# Exploring a minibinder's interface with a bacterial tetratricopeptide repeat protein

The target is a bacterial tetratricopeptide repeat protein.

Target sequence: MPASWDQNKFDRWQELRKRLKECKRAKEYAQVIEVARTIIDLDKEAPFICIMTPLFYKEIGAAYEKLGDLSEAIRNYQISLNGFKKHRESNETNKPDDWLKDIHSLSKKIERL

Starting binder: SKKYERLSELLDEVLEKLLKKFPDDSEVKALARGIIKYLKKTETPLEVIEEVVASIEDPAEKAAMKEILEVVRKVFGN

Predicted starting complex, target first:
Amino acid sequence: MPASWDQNKFDRWQELRKRLKECKRAKEYAQVIEVARTIIDLDKEAPFICIMTPLFYKEIGAAYEKLGDLSEAIRNYQISLNGFKKHRESNETNKPDDWLKDIHSLSKKIERL
Amino acid sequence: SKKYERLSELLDEVLEKLLKKFPDDSEVKALARGIIKYLKKTETPLEVIEEVVASIEDPAEKAAMKEILEVVRKVFGN
Repeated sequence: MPASWDQNKFDRWQELRKRLKECKRAKEYAQVIEVARTIIDLDKEAPFICIMTPLFYKEIGAAYEKLGDLSEAIRNYQISLNGFKKHRESNETNKPDDWLKDIHSLSKKIERL
Repeated sequence: SKKYERLSELLDEVLEKLLKKFPDDSEVKALARGIIKYLKKTETPLEVIEEVVASIEDPAEKAAMKEILEVVRKVFGN
């Protein structure tokens, strides 16, 4: 049997995303990294939402960039980019132009760093 | 079954509509894809999907999920 829906994990996931947005707005980049990593770990426990994981790695990359840690920024941007490319290859819910904006944006970002 | 084949077809159609409706909102689009992927793989009771939609606070995400809920209702509801 596939894993059943876990509403408690979904509610926690929504709370964490809300906190991530608050930390971004407050420019608390160390907290952005910590919260985004917690979301990614939760994604592993509830794989129905793991399709968003590359978005959270992008957030971590951006936060490291703001903190001046460019090697970590590039590493996390690359993980994000690879994740979007993997989603395109899966074909489960993708359309021909899916994720292309995110891929192009990340590619340019990595090139400029 | 024929109902799940029809559900899958309708979910693909609504996904296409949602991607066009929210072209610049990567989070709404990713949520829609993730939930549709889940619904294609898991026989989920309608009551569970209704609870999920009720729990969403973001207006754009809630609107997108309501369209997905309507598809499920069309196949399995009254």

All structures and outcomes here are computed predictions, not measurements, and real binding may differ.

## Along binder helices 2 and 3

Q: With the starting binder as the reference, what does S55P in helix 3 do?

A: It brings a large predicted loss. Binder Ser55 hydrogen bonds to target Gln7 and, through its backbone, Gln14. The variant cannot be placed reliably on the target, perhaps because proline removes the hydroxyl and distorts the helix.

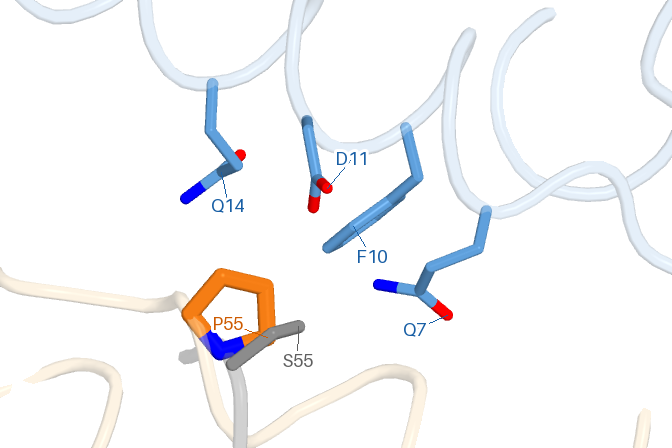
S55P near target Gln7 and Gln14, with the old side chain gray, the new one orange and target residues blue. The close-ups each come from a single predicted structure, whose polar contacts are dashed; only those that persist from model to model count as bonds in the text.

Q: How does R33M in helix 2 fare?

A: It ranks higher and becomes the reference. Methionine gives up arginine's salt bridge to target Asp98, but still rests against Ile51 and Trp99 and adds Thr93. An uncharged, flexible side chain may better suit this partly hydrophobic surface.

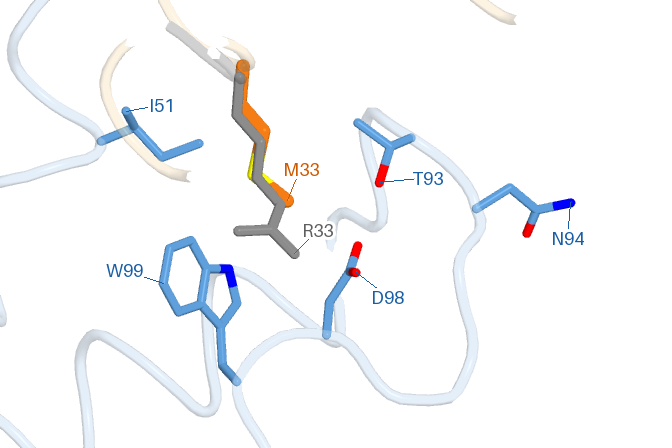
R33M among target Ile51, Thr93, Asp98 and Trp99.

Q: What about E27N, earlier in that helix?

A: Predicted binding is much weaker. Asparagine keeps the contact with target Met52 but loses glutamate's salt bridge to Arg17. That pairing apparently matters more than any repulsion from target Glu59 nearby.

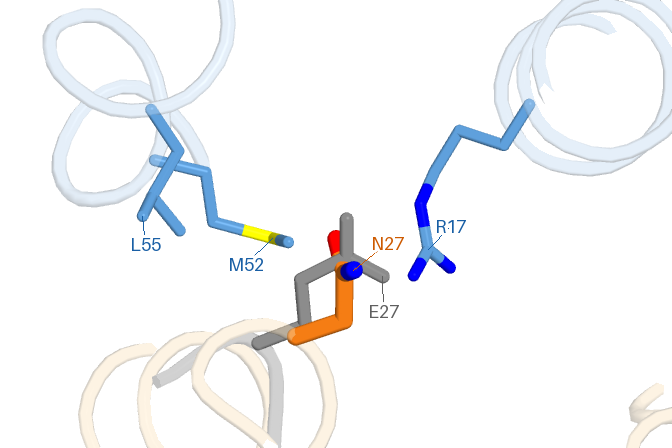
E27N beside target Arg17, Met52 and Leu55.

Q: What follows from L31P, inside helix 2?

A: The variant ranks far lower. Leucine lies against target Phe10 and Trp13, whereas proline meets Met52. Binder Glu27 also loses its bridge to target Arg17, suggesting that proline disturbs the surrounding helix.

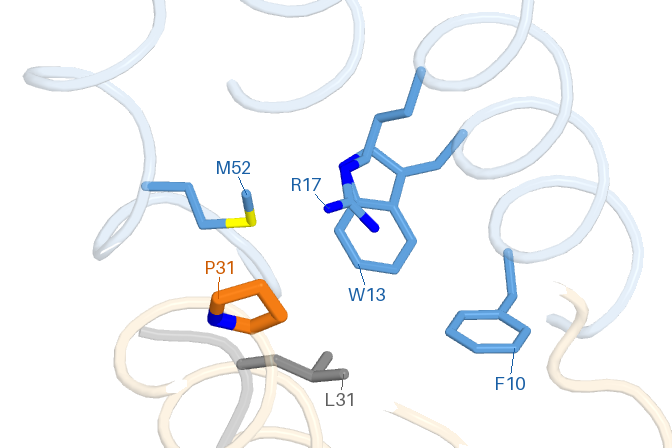
L31P with target Phe10, Trp13 and Met52.

## The target's loops and charged residues

Q: How does E16D+K37I, spanning helices 1 and 2, compare?

A: It is a predicted gain, and both edits join the reference. Binder Asp16 forms a salt bridge with target Lys95, which glutamate only grazed. Binder Ile37 trades lysine's bridge to target Glu92 for packing against Ile51 and Thr93. Either edit, or both, could be responsible.

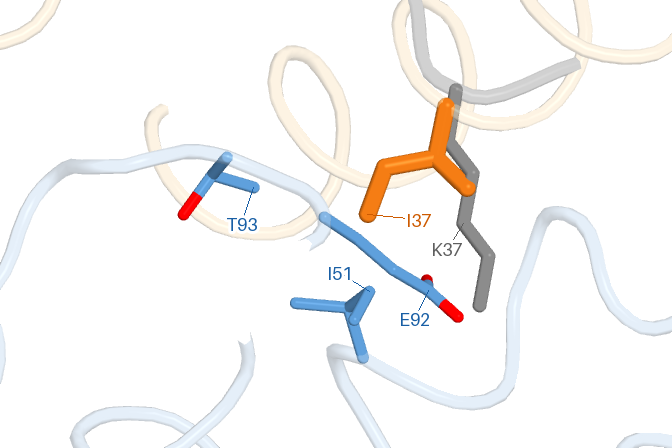
K37I near target Ile51, Glu92 and Thr93.

Q: What happens with K29N+Y38M, both in helix 2?

A: The pair is expected to reduce affinity sharply. Binder Asn29 loses lysine's contact with target Trp99. Binder Met38 still touches target Trp5 and Phe48, but lacks tyrosine's hydrogen bonds to the backbone of Ala3 and Trp5. The missing hydroxyl is a plausible cause, though the edits are not tested separately.

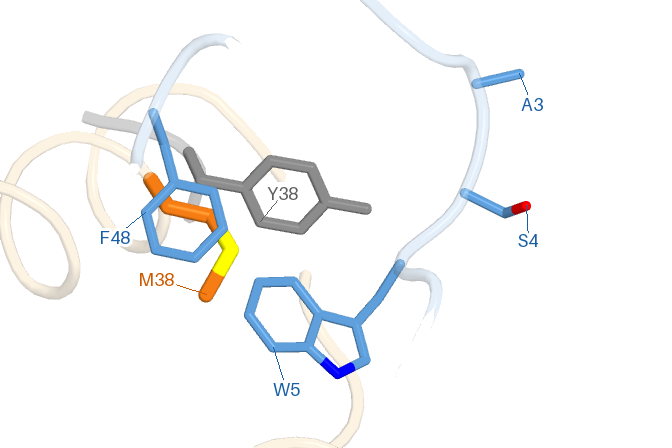
Y38M beside target Ala3, Trp5 and Phe48.

Q: Where does T42R, in the loop after helix 2, rank?

A: It ranks lower. Arginine retains threonine's contact with target Pro2 and adds a hydrogen bond to the Ala3 backbone. Meanwhile binder Ile37 leaves target Ile51, which may outweigh the new bond.

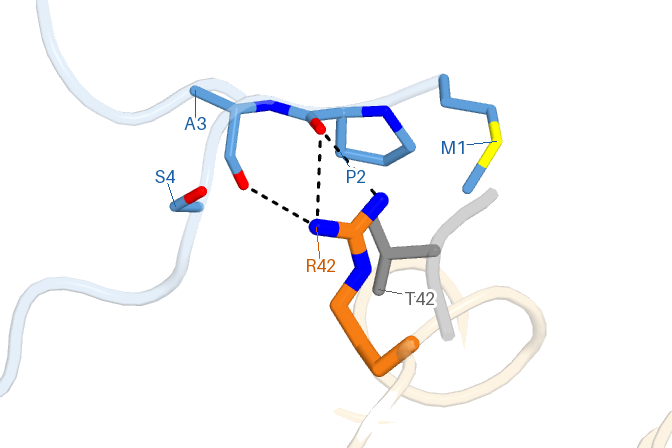
T42R alongside target Pro2 and Ala3.

Q: What does E61Q do in helix 4?

A: Predicted binding is weaker. The salt bridge to target Arg17 becomes a hydrogen bond. Glutamine is about the size of glutamate, so the loss probably reflects the missing negative charge.

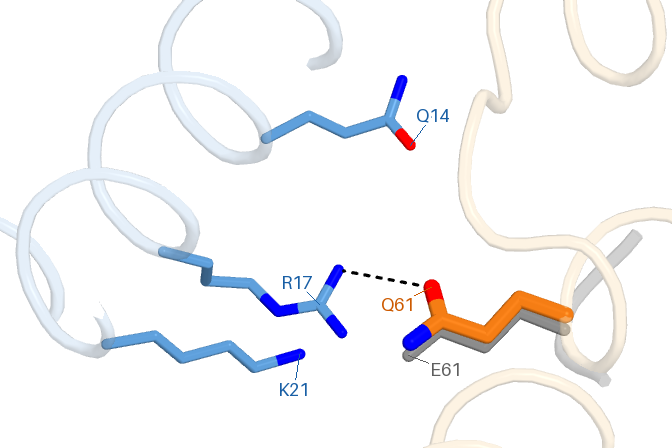
E61Q near target Gln14, Arg17 and Lys21.

Q: How about L19R+E51K, in helices 1 and 3?

A: Predicted binding is about the same, and the reference stays. Binder Arg19 keeps leucine's contact with target Lys95, adding a bridge to Asp98 and a hydrogen bond to the Thr93 backbone. Losses may offset these: binder Lys51 only brushes target Gln7, where glutamate packed, and binder Ala30 and Met33 part from target Trp99 and Asp98, respectively.

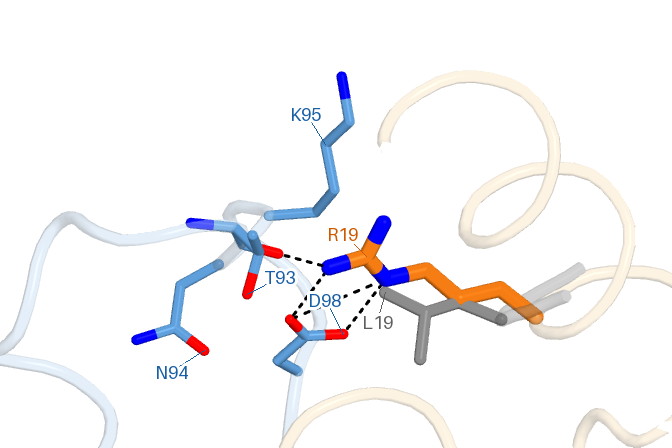
L19R with target Thr93, Lys95 and Asp98.

Q: What is the effect of K29M+G34S in helix 2?

A: The ranking is essentially unchanged, so neither edit is kept. Binder Ser34 settles against target Phe48, which glycine scarcely reached, while binder Met29 loses lysine's contact with target Trp99. That contact seems dispensable, at least in this combination.

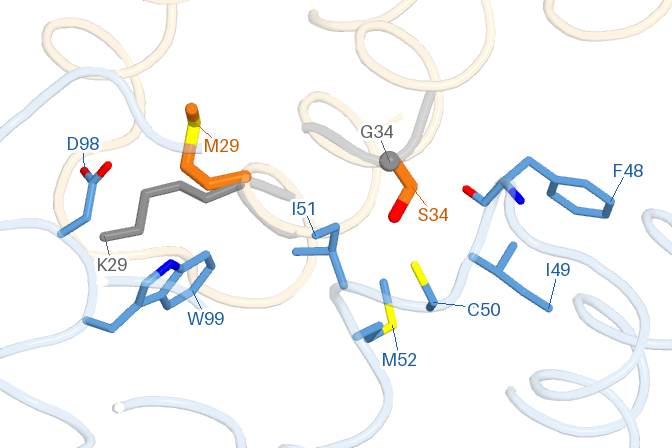
K29M+G34S near target Phe48, Ile51 and Trp99.

## The target's aromatic patch and the surrounding rim

Q: How does V52L+E61S, in helices 3 and 4, turn out?

A: The predicted loss is large. Binder Leu52 meets target Trp5 and Phe10 as valine does, but binder Ser61 loses the bridge to target Arg17. This echoes E61Q, although leucine's extra bulk may also contribute.

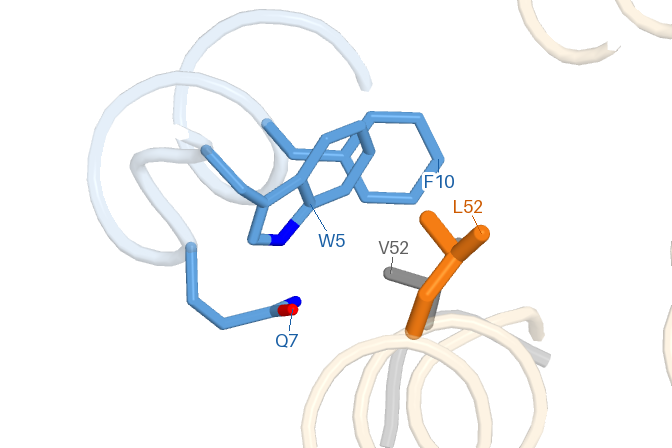
V52L beside target Trp5, Gln7 and Phe10.

Q: And I35V+V52N, in helices 2 and 3?

A: This variant ranks far lower. Binder position 35 shifts from target Trp5 to Phe48. Binder Asn52 keeps target Phe10 and gains a backbone hydrogen bond to Gln7, but also lets go of Trp5. Reduced hydrophobic cover for that tryptophan is a likely cost.

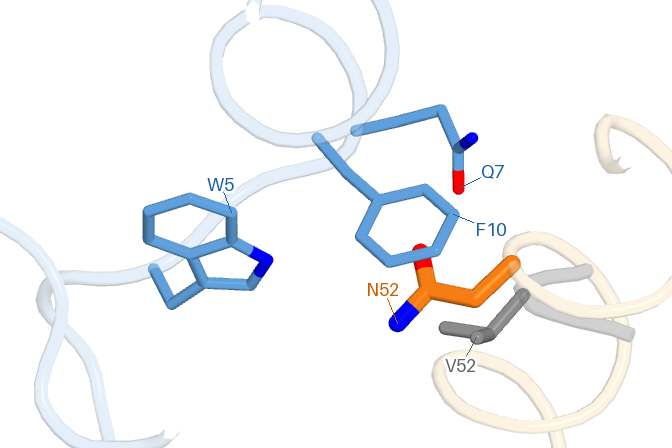
V52N with target Trp5, Gln7 and Phe10.

Q: What comes of I35N+I56M, in helix 2 and the loop after helix 3?

A: Expected affinity falls steeply. Binder Asn35 loses isoleucine's contact with target Trp5, and binder Met56 leaves target Phe10, only skimming Gln14. Both aromatic rings lose partners, so either edit could contribute.

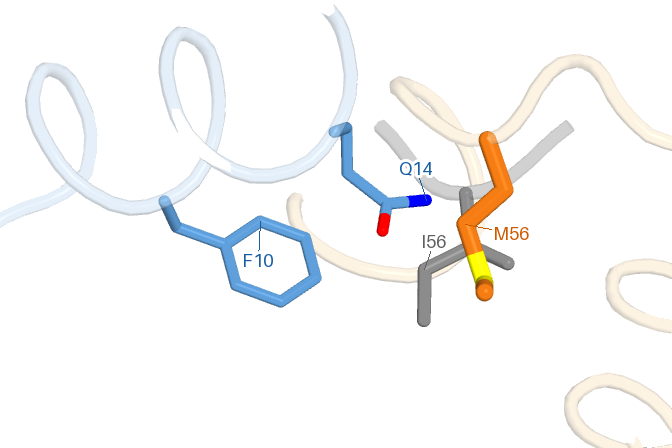
I56M near target Phe10 and Gln14.

Q: What does K40Q do near the end of helix 2?

A: Predicted binding is much weaker. Lysine makes only a glancing contact with target Glu92, and glutamine has no consistent partner, which hardly explains such a drop. Farther away, binder Ala30 and Leu31 lose target Ile51 and Phe10, respectively, so the effect may be indirect.

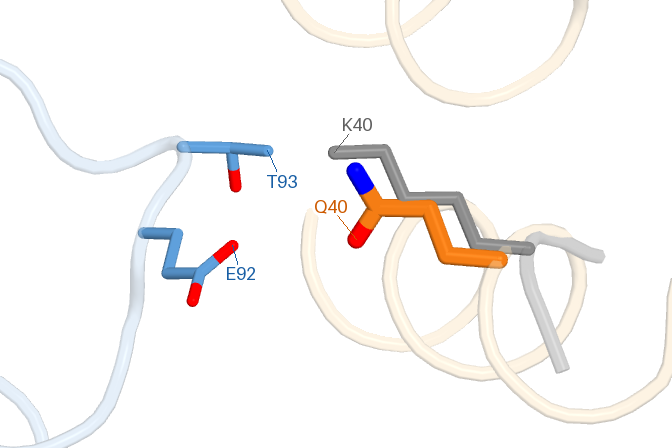
K40Q near target Glu92 and Thr93.

Q: How does E51K+I56T, in helix 3 and the following loop, compare?

A: It is expected to enhance affinity, and both edits enter the reference. Binder Lys51 lies against target Gln7, as glutamate did. Binder Thr56 exchanges isoleucine's contact with target Phe10 for a hydrogen bond to Gln14, while binder Ser55 now meets that ring. Adding a polar bond while keeping the ring covered may help, but neither edit is tested alone.

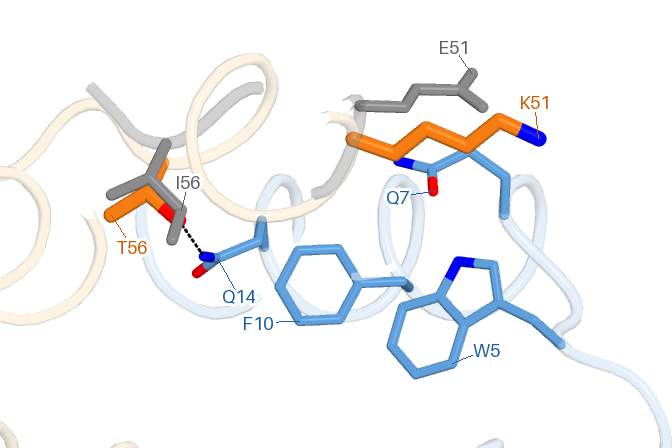
E51K+I56T with target Gln7, Phe10 and Gln14.

Q: What about L31V+K51R, in helices 2 and 3?

A: The result is a large predicted loss. Binder Val31 retains target Trp13 and adds Met52, and binder Arg51 retains target Gln7, so these contacts offer little explanation. Binder Glu27, Ala30 and Met33 all lose packing, hinting that helix 2 sits differently.

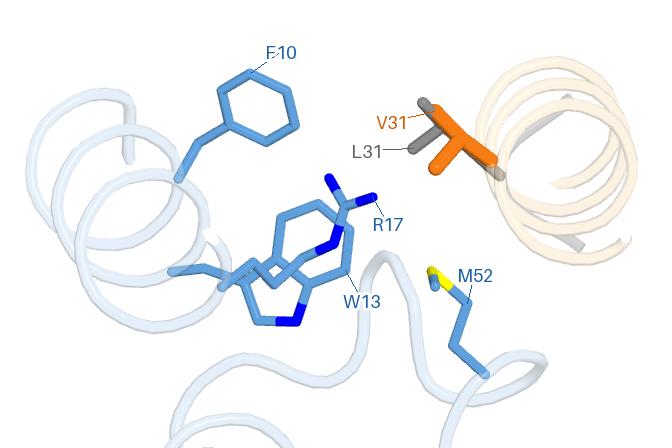
L31V among target Phe10, Trp13 and Met52.

Q: Where does G34A+E61A, in helices 2 and 4, land?

A: It ranks far lower. Binder Ala34, like glycine, is only in marginal contact with target Phe48 and Ile51, while binder Ala61 loses the bridge to target Arg17. This fits the other edits at position 61, though the added methyl at 34 may also matter, since packing shifts along helix 2.

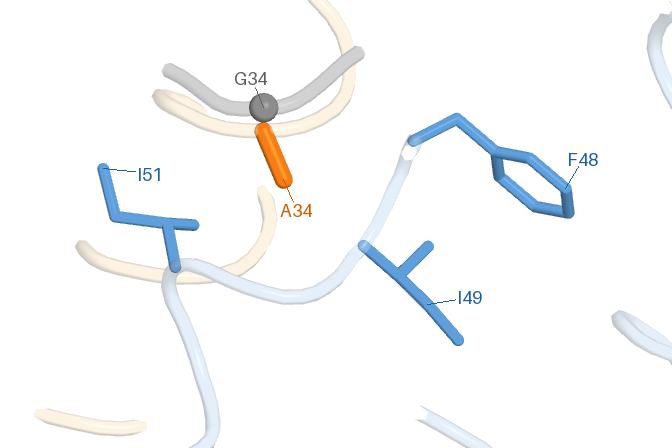
G34A near target Phe48, Ile49 and Ile51.

## The whole interface

The best design carries E16D+R33M+K37I+E51K+I56T. Its predicted binding is much stronger than the starting binder's, and its interface is modelled with confidence.

Final binder: SKKYERLSELLDEVLDKLLKKFPDDSEVKALAMGIIIYLKKTETPLEVIEKVVASTEDPAEKAAMKEILEVVRKVFGN

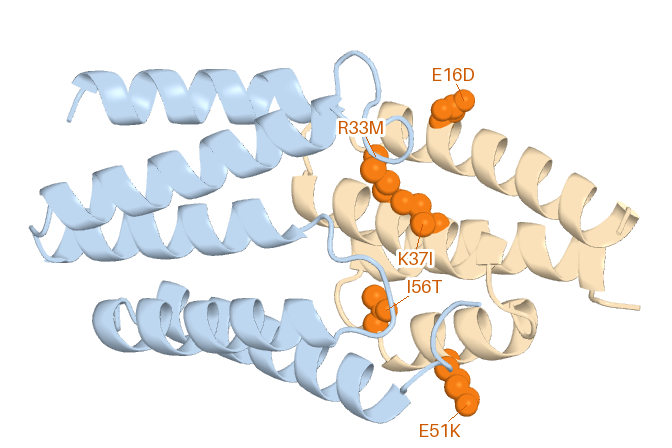
The final complex, with the target pale blue, the binder pale orange and side chains that differ from the start as orange spheres.

The predictions favor hydrophobic cover for target Trp5, Phe10 and Trp13, supplied by binder Leu31, Ile35, Val52 and Tyr38, which also hydrogen bonds to the target backbone. They favor glutamate at binder positions 27 and 61 to pair with target Arg17, serine at 55 facing target Gln7, and methionine over arginine at 33 beside target Trp99. Binder Asp16 with Ile37, and Lys51 with Thr56, are supported only as pairs.

The predictions argue against proline at helical binder positions 31 and 55, neutralizing either acid facing target Arg17, and replacing binder Lys40 with glutamine. On the less direct evidence of paired edits, they also disfavor asparagine at binder positions 35 and 52 and the loss of Tyr38.